Case Study: A Helical Minibinder Against a Bacterial Glycosyl Transferase Family 28 C-Terminal Domain

The target is the glycosyl transferase family 28 C-terminal domain-containing protein from Bacteria, possibly one domain of a longer chain.

Target sequence: MIFVTVGNHYQGFDRLLKKVDEIAPRLTDDIVVQKGYSEYCPQHTRYFDFVPMDEAVEFIKKSNLVISHAGIGTIILCKEHGKPLIIFPRRKKFGEHGTDHQMEIAKALEDRKEAHIHVIYEETRLEEKIKEILKDKGRYVSLGNEGRSNLIGIIKTFIEK

Starting binder, 85 residues: DDDDDDDDAPYEKFIEAAEAVLEKLLDMEDNGERLSAEDAFRLAWEIETRANRAIRRSDFSDEQKEELEDISFKINVAIFLNTDN

Backbone model:
């Protein structure tokens, strides 16, 4: 199963949902989409707007691949359970977020080269990345915390004045 | 929990609570206290849900919404710093 989540942010993320729906007929995996406040309604996938927190955790645990906005909670949980994760950050210029903070998260994650975390900045890269990961399914090895330490340092400096 | 006829009061209450959460998380980081991954997810979920509820129930300015998103981002980063994985 592929779990796609846009998080609970009050602005929609139709760019991601539309691209996933376009790709879905070409994939053999079941796809479940959490669309949040997004207006687009998928035609080729199962979807829901929201679920209780514990159900969201279960979807992540059951997945072979998670495709997500740059949400910290999802990133943490995917790392904990060794789930391959594609991050597609929300953008202010598309009305998806009030700031570009998700771009900052995505760039920091990309620089760390985490084995399980993949970053795309253009939805046109999504299908290629999905197919790459699914061919290599179950082959990821944890790299430990070396990359995590660098990310923490960058983020901590950004938080402090 | 009255309606926010004083537009700034609900905003200021949320910001004050969010700043207290952020300060606590930074203190935890300094003390070596750690969150489990599931507790970190739960906390991040709750912060986002409360921020969105506040925005949807209140007539916040665009600048106030941006400030809510900024403090929510800082809290999420602090959660990441305190997570043991």

Both the structures and the binding outcomes described here were computed from models of the two proteins together; none of them was measured.

1. The first trial made one swap in the binder's first helix, Leu26 to Gln. It is predicted to leave binding about unchanged, so the starting design stayed the current lead. Leu26 had packed against the target's Ile159, on a helix near the end of the chain. Gln26 made no lasting contact with the target. A likely reading is that this single greasy contact at the edge contributed little.

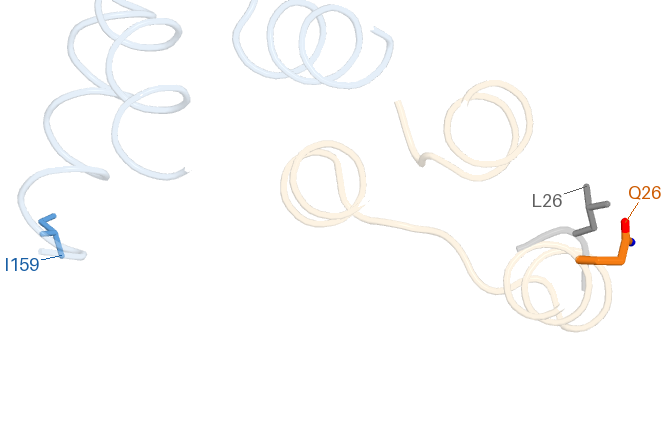
Leu26 to Gln in the binder, with the old side chain in gray, the new one in orange and the target's Ile159 in blue. These views use one predicted model apiece and draw its polar contacts as dashes; a bond that most other predictions lack is treated as absent in the text.

2. The next trial swapped Glu38 to Ile, in the binder's second helix. Predicted binding barely moved, and the current lead was kept. Glu38 had formed a salt bridge with the target's Lys61; Ile38 gave that up and packed on Val57 instead. The target offers both a charge and a greasy surface here, so one kind of contact may roughly have paid for the other.

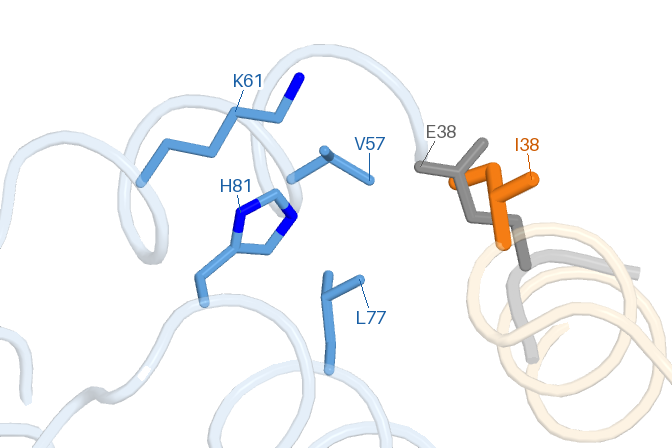
Glu38 to Ile in the binder, shown with the target's Val57, Lys61, Leu77 and His81.

3. Further along the same helix, Asn52 was swapped to Ser. This is predicted to boost binding, and Ser52 was carried forward into a new current lead. Both side chains hydrogen-bonded to the backbone of the target's Asn8 and Tyr10, in a loop, and both packed on His9 and Tyr10. Since the direct contacts were the same, they do not explain the gain. Serine is smaller, which may have let the neighbors settle: Glu48 now also packed on His9, and Arg56 on Tyr10.

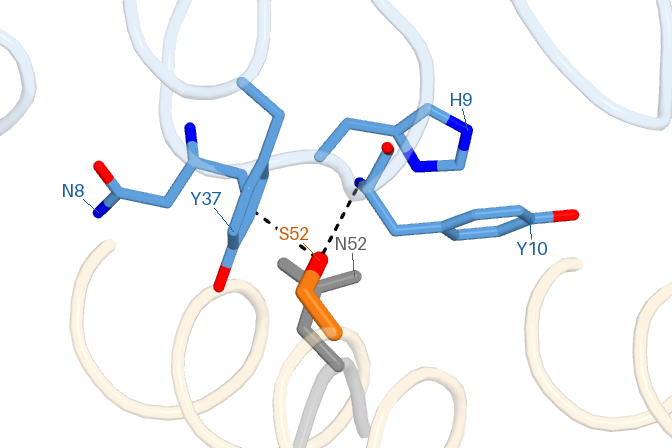
Asn52 to Ser in the binder, shown with the target's Asn8, His9, Tyr10 and Tyr37.

4. Arg56, one turn further on in helix 2, was swapped to Leu. The prediction was close to a tie, and the current lead kept its arginine. Before and after, residue 56 packed on the target's Tyr10 and Tyr37. Arginine had no charged partner on the target here, so losing its charge probably cost little, while leucine still covered the two aromatic rings.

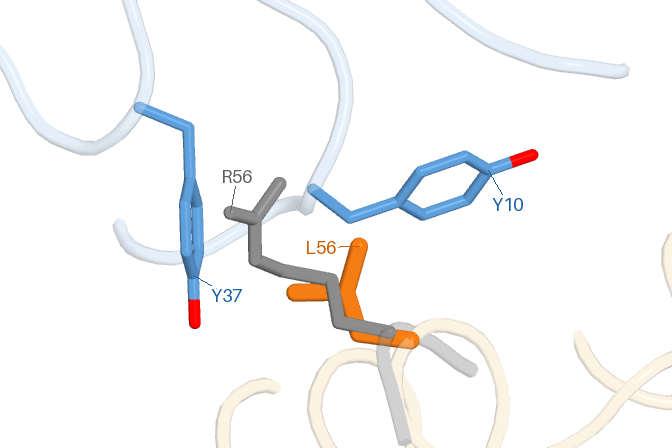
Arg56 to Leu in the binder, shown with the target's Tyr10 and Tyr37.

5. Attention moved to the third helix, where Val77 was swapped to Ile. Binding is predicted to stay much the same, and the valine was retained. Val77 had packed on the target's Ile155; Ile77, though larger, held no steady contact with the target. The two side chains are alike in character, and the contact seems to have been a minor one.

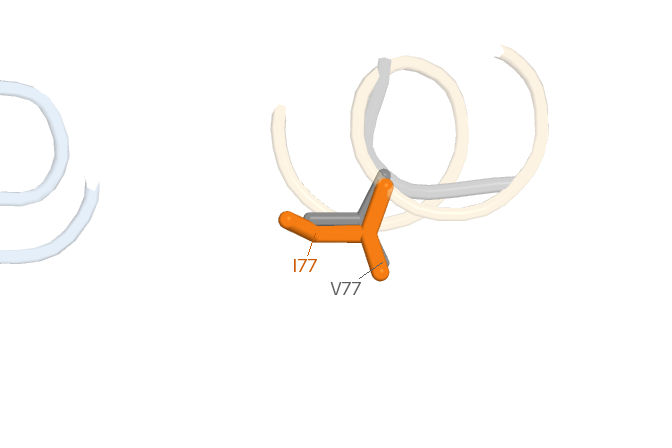
Val77 to Ile in the binder, with the old binder laid onto the new pose.

6. Four swaps came together: Arg42 to Lys and Glu48 to His in helix 2, and Val77 to Leu and Ile79 to Trp in helix 3. The set is predicted to diminish binding severely, and none of it was kept. Lys42 preserved both the packing on the target's Met53 and the salt bridge with Asp54. His48 exchanged a hydrogen bond to the backbone of Asn8 for one to His9. Leu77 lost touch with Ile155, while Trp79 packed on Ile72 and Ile76, where Ile79 had made only slight contact. These changes look too modest to account for so large a loss, and the trial cannot say which swap was to blame.

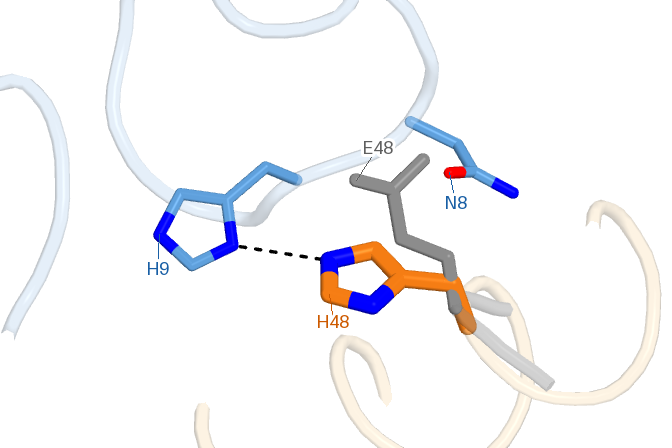
Glu48 to His in the binder, with the old binder laid onto the new pose, shown with the target's Asn8 and His9.

7. A single swap followed in helix 2, Ile55 to Arg. It is predicted to diminish binding, so Ile55 remained. The isoleucine had packed on the target's Tyr10. Arg55 still packed there and added a hydrogen bond to the same residue, yet the binder's Glu69 lost its own hydrogen bond to Tyr10. One inference is that a long, charged side chain suits this aromatic surface less well than a compact greasy one.

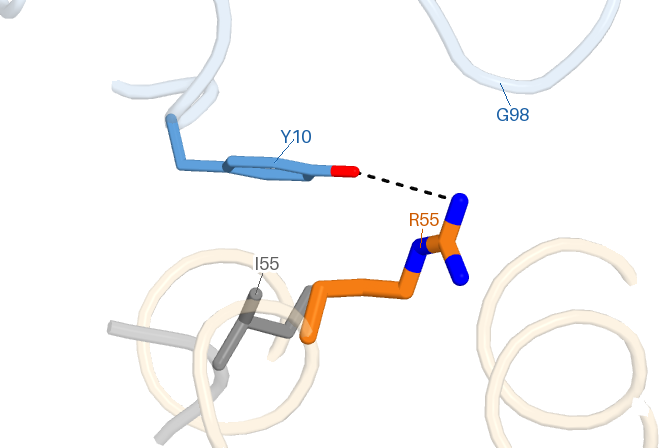
Ile55 to Arg in the binder, shown with the target's Tyr10 and Gly98.

8. Another group of four joined Trp45 to Asn and Arg56 to Leu in helix 2 with Phe80 to Tyr in helix 3 and Asp84 to Gln in the loop after it. Together they are predicted to boost binding, and all four were carried forward alongside Ser52. Asn45 gave up packing on the target's Ala56 but gained a hydrogen bond to Asn8. Leu56 kept its place on Tyr10 and Tyr37. Tyr80 held the greasy contacts with Ile76 and Leu151, added Ile72, and hydrogen-bonded to Lys79 and Arg112. Gln84 hydrogen-bonded to Lys79 and packed on Arg148, where Asp84 had done little. The added polar contacts beside greasy ones may explain the gain, though the credit cannot be divided. Leu56 alone had made little difference in an earlier background.

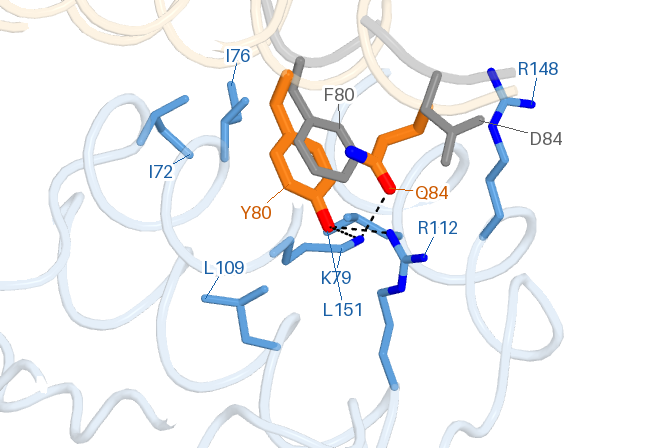
Phe80 to Tyr and Asp84 to Gln in the binder, shown with the target's Ile72, Ile76, Lys79, Leu109, Arg112, Arg148 and Leu151.

9. Against this new lead, Glu38 to Val, Phe41 to His, Asn45 to Gln and Gln84 to Tyr were tried together. The combination is predicted to diminish binding, and the lead stood. Val38 lost the salt bridge with the target's Lys61 and the packing on Val57. His41 no longer reached Ala56, Val57, Ile60 or Thr74, all of which Phe41 had packed on. Gln45 matched Asn45, and Tyr84 moved from Lys79 and Arg148 to Ile76 and Lys79. The smaller, more polar histidine in a greasy pocket is a plausible culprit, but it was not tested alone.

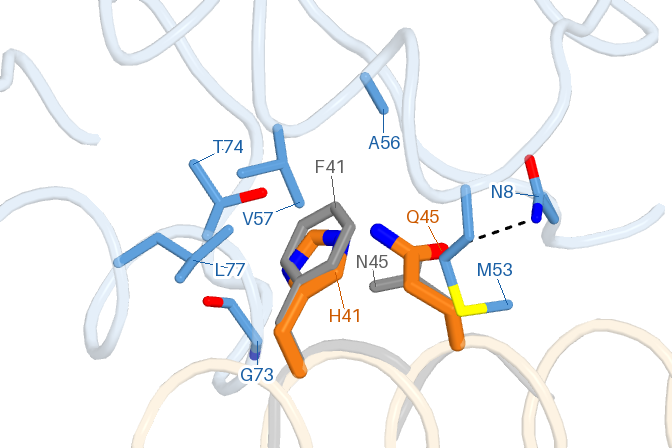
Phe41 to His and Asn45 to Gln in the binder, shown with the target's Asn8, Met53, Ala56, Val57, Gly73, Thr74 and Leu77.

10. Phe73, in helix 3, was swapped to Tyr. Predicted binding hardly changed, and the current lead kept phenylalanine. Phe73 had packed on the target's His101, Ile105 and Phe158. Tyr73 held on to the first two, lost Phe158 and gained a hydrogen bond to Glu104. The new polar contact may have offset the lost packing.

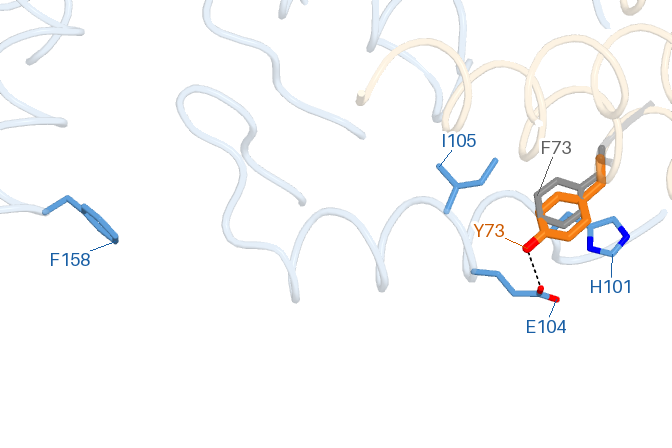
Phe73 to Tyr in the binder, shown with the target's His101, Glu104, Ile105 and Phe158.

11. The next set was Glu38 to Leu, Ile55 to Phe, Tyr80 to Val and Thr83 to Ile. It is predicted to diminish binding by a wide margin, and all four were dropped. Leu38 still packed on the target's Val57 but lost the salt bridge with Lys61. Phe55 stayed on Tyr10, and Ile83 on Ile76. Val80 kept greasy neighbors, yet without a hydroxyl it could not keep the hydrogen bonds to Lys79 and Arg112. That loss may have mattered, though four swaps at once leave the cause open.

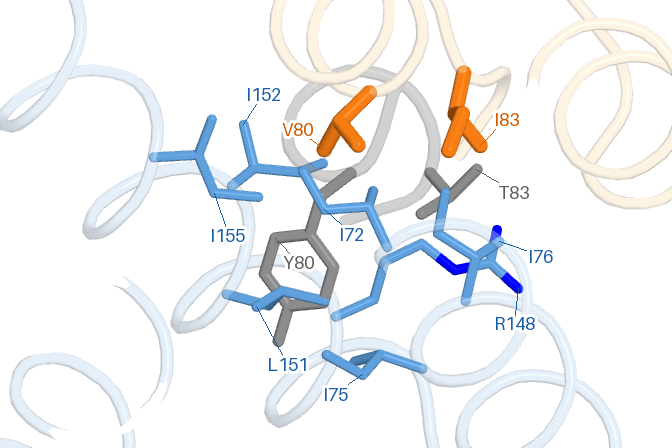
Tyr80 to Val and Thr83 to Ile in the binder, shown with the target's Ile72, Ile75, Ile76, Arg148, Leu151, Ile152 and Ile155.

12. In helix 2, Thr49 was swapped to Val. The effect on predicted binding was negligible, and threonine stayed in the lead. Thr49 had hydrogen-bonded to the target's Asn8; Val49, similar in size but without the hydroxyl, packed on that residue instead. The hydrogen bond therefore appears to be dispensable.

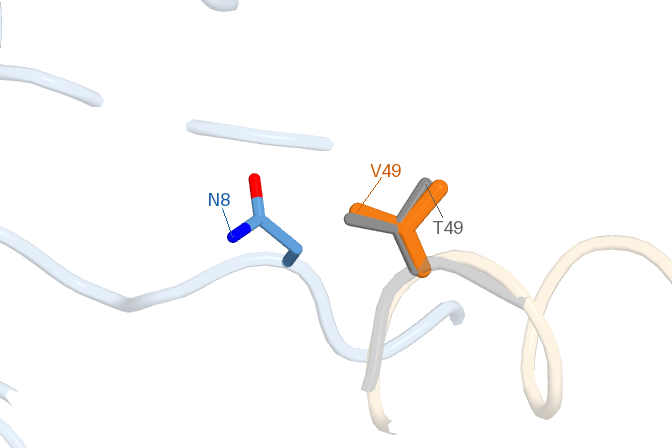
Thr49 to Val in the binder, shown with the target's Asn8.

13. Arg57 to Gly, Lys65 to Ala, Phe73 to Tyr and Asn76 to Asp were then combined. Binding is predicted to be about the same, and the lead was left as it was. Residues 57 and 65 had little or no contact with the target either way. Tyr73 again hydrogen-bonded to Glu104, this time losing only Phe158, and Asp76 packed on Ile72 just as Asn76 had. Tyrosine at 73 looks tolerable here, as it did alone.

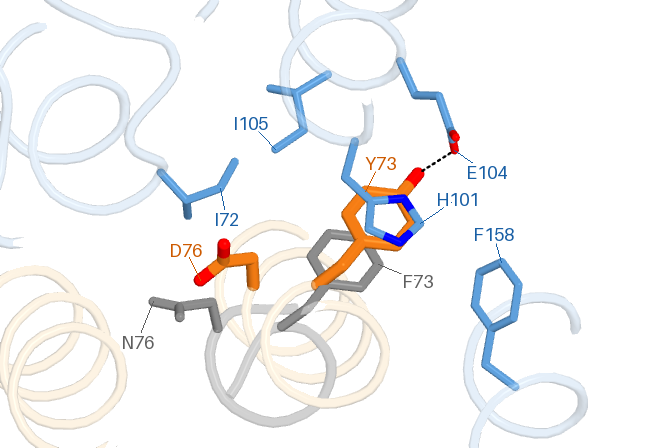
Phe73 to Tyr and Asn76 to Asp in the binder, shown with the target's Ile72, His101, Glu104, Ile105 and Phe158.

14. This trial joined Ala37 to Met, Leu56 to Phe, Val77 to Ile and Gln84 to Ser. The group is predicted to diminish binding heavily, and the current lead was unchanged. Met37 added packing on the target's Ile76, and Ile77 added Ile72. Against that, Phe56 lost Tyr37, and Ser84 lost the hydrogen bonds at Lys79 and Arg148. Serine's shorter side chain may be part of the problem, but the contacts alone do not settle why the drop was so large.

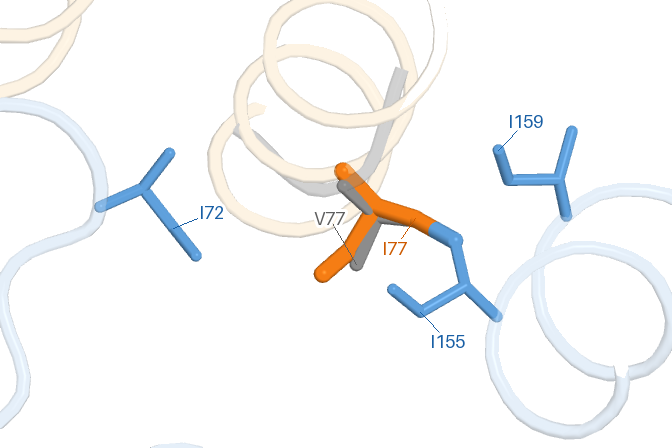
Val77 to Ile in the binder, shown with the target's Ile72, Ile155 and Ile159.

15. Last came Thr49 to Val, Ile55 to Met, Phe73 to Gly and Asn76 to Asp. They are predicted to diminish binding, and none was adopted. Val49 and Asp76 behaved as before, and Met55 still packed on the target's Tyr10. Gly73, having no side chain, left His101, Ile105 and Phe158 without their packing partner and kept only a hydrogen bond from its backbone to His101. That gap is the likeliest cause, though Met55 was not tested separately.

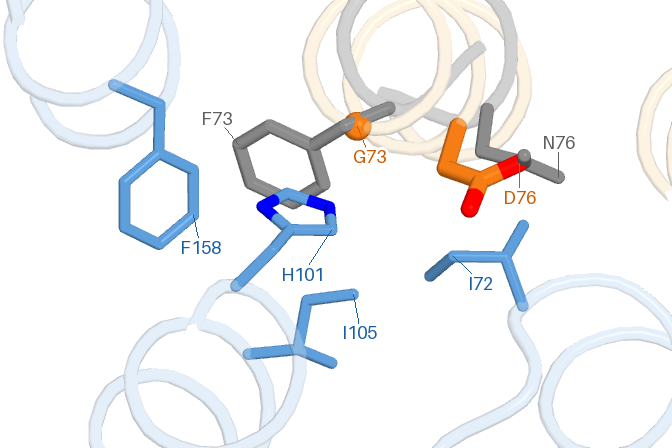
Phe73 to Gly and Asn76 to Asp in the binder, shown with the target's Ile72, His101, Ile105 and Phe158.

The best design overall is therefore the lead set in trial 8, carrying Ser52, Asn45, Leu56, Tyr80 and Gln84. It is predicted to bind far better than the starting design.

Final binder: DDDDDDDDAPYEKFIEAAEAVLEKLLDMEDNGERLSAEDAFRLANEIETRASRAILRSDFSDEQKEELEDISFKINVAIYLNTQN

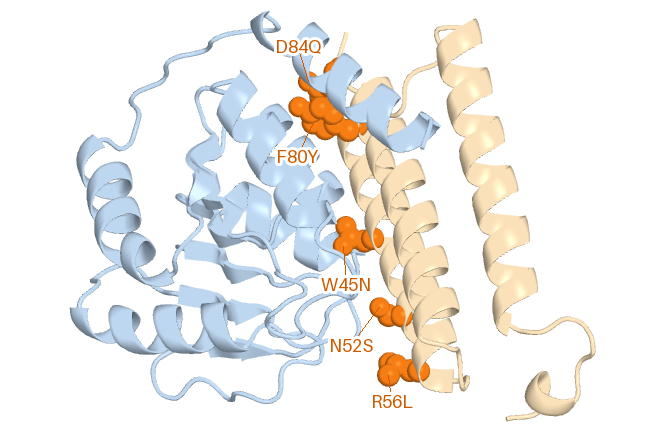
The whole final complex, with the target in pale blue, the binder in pale orange, and side chains that differ from the start as orange spheres.

What this target wants from a binder

The predictions favor two helices that pair greasy packing with well-placed polar groups. At position 41, a large greasy side chain such as Phe fills the pocket around Val57, Gly73 and Leu77; His appeared there only in a losing group. At 73, an aromatic ring suits His101 and Ile105, with Phe and Tyr about equal, and Gly is best avoided. Near the loop at Asn8 to Tyr10, a small polar Ser at 52 is the one gain traced to a single swap. Position 55 favors Ile over Arg, while 56 accepts Leu or Arg.

At 80 and 84, Tyr and Gln can reach Lys79 while also packing, but they arrived together with other swaps, so their separate worth is unproven. Glu38 can be replaced by Ile at little predicted cost, and Thr49 by Val. Above all, a new contact is no guarantee of a better prediction: Arg55 gained a hydrogen bond and still lost ground.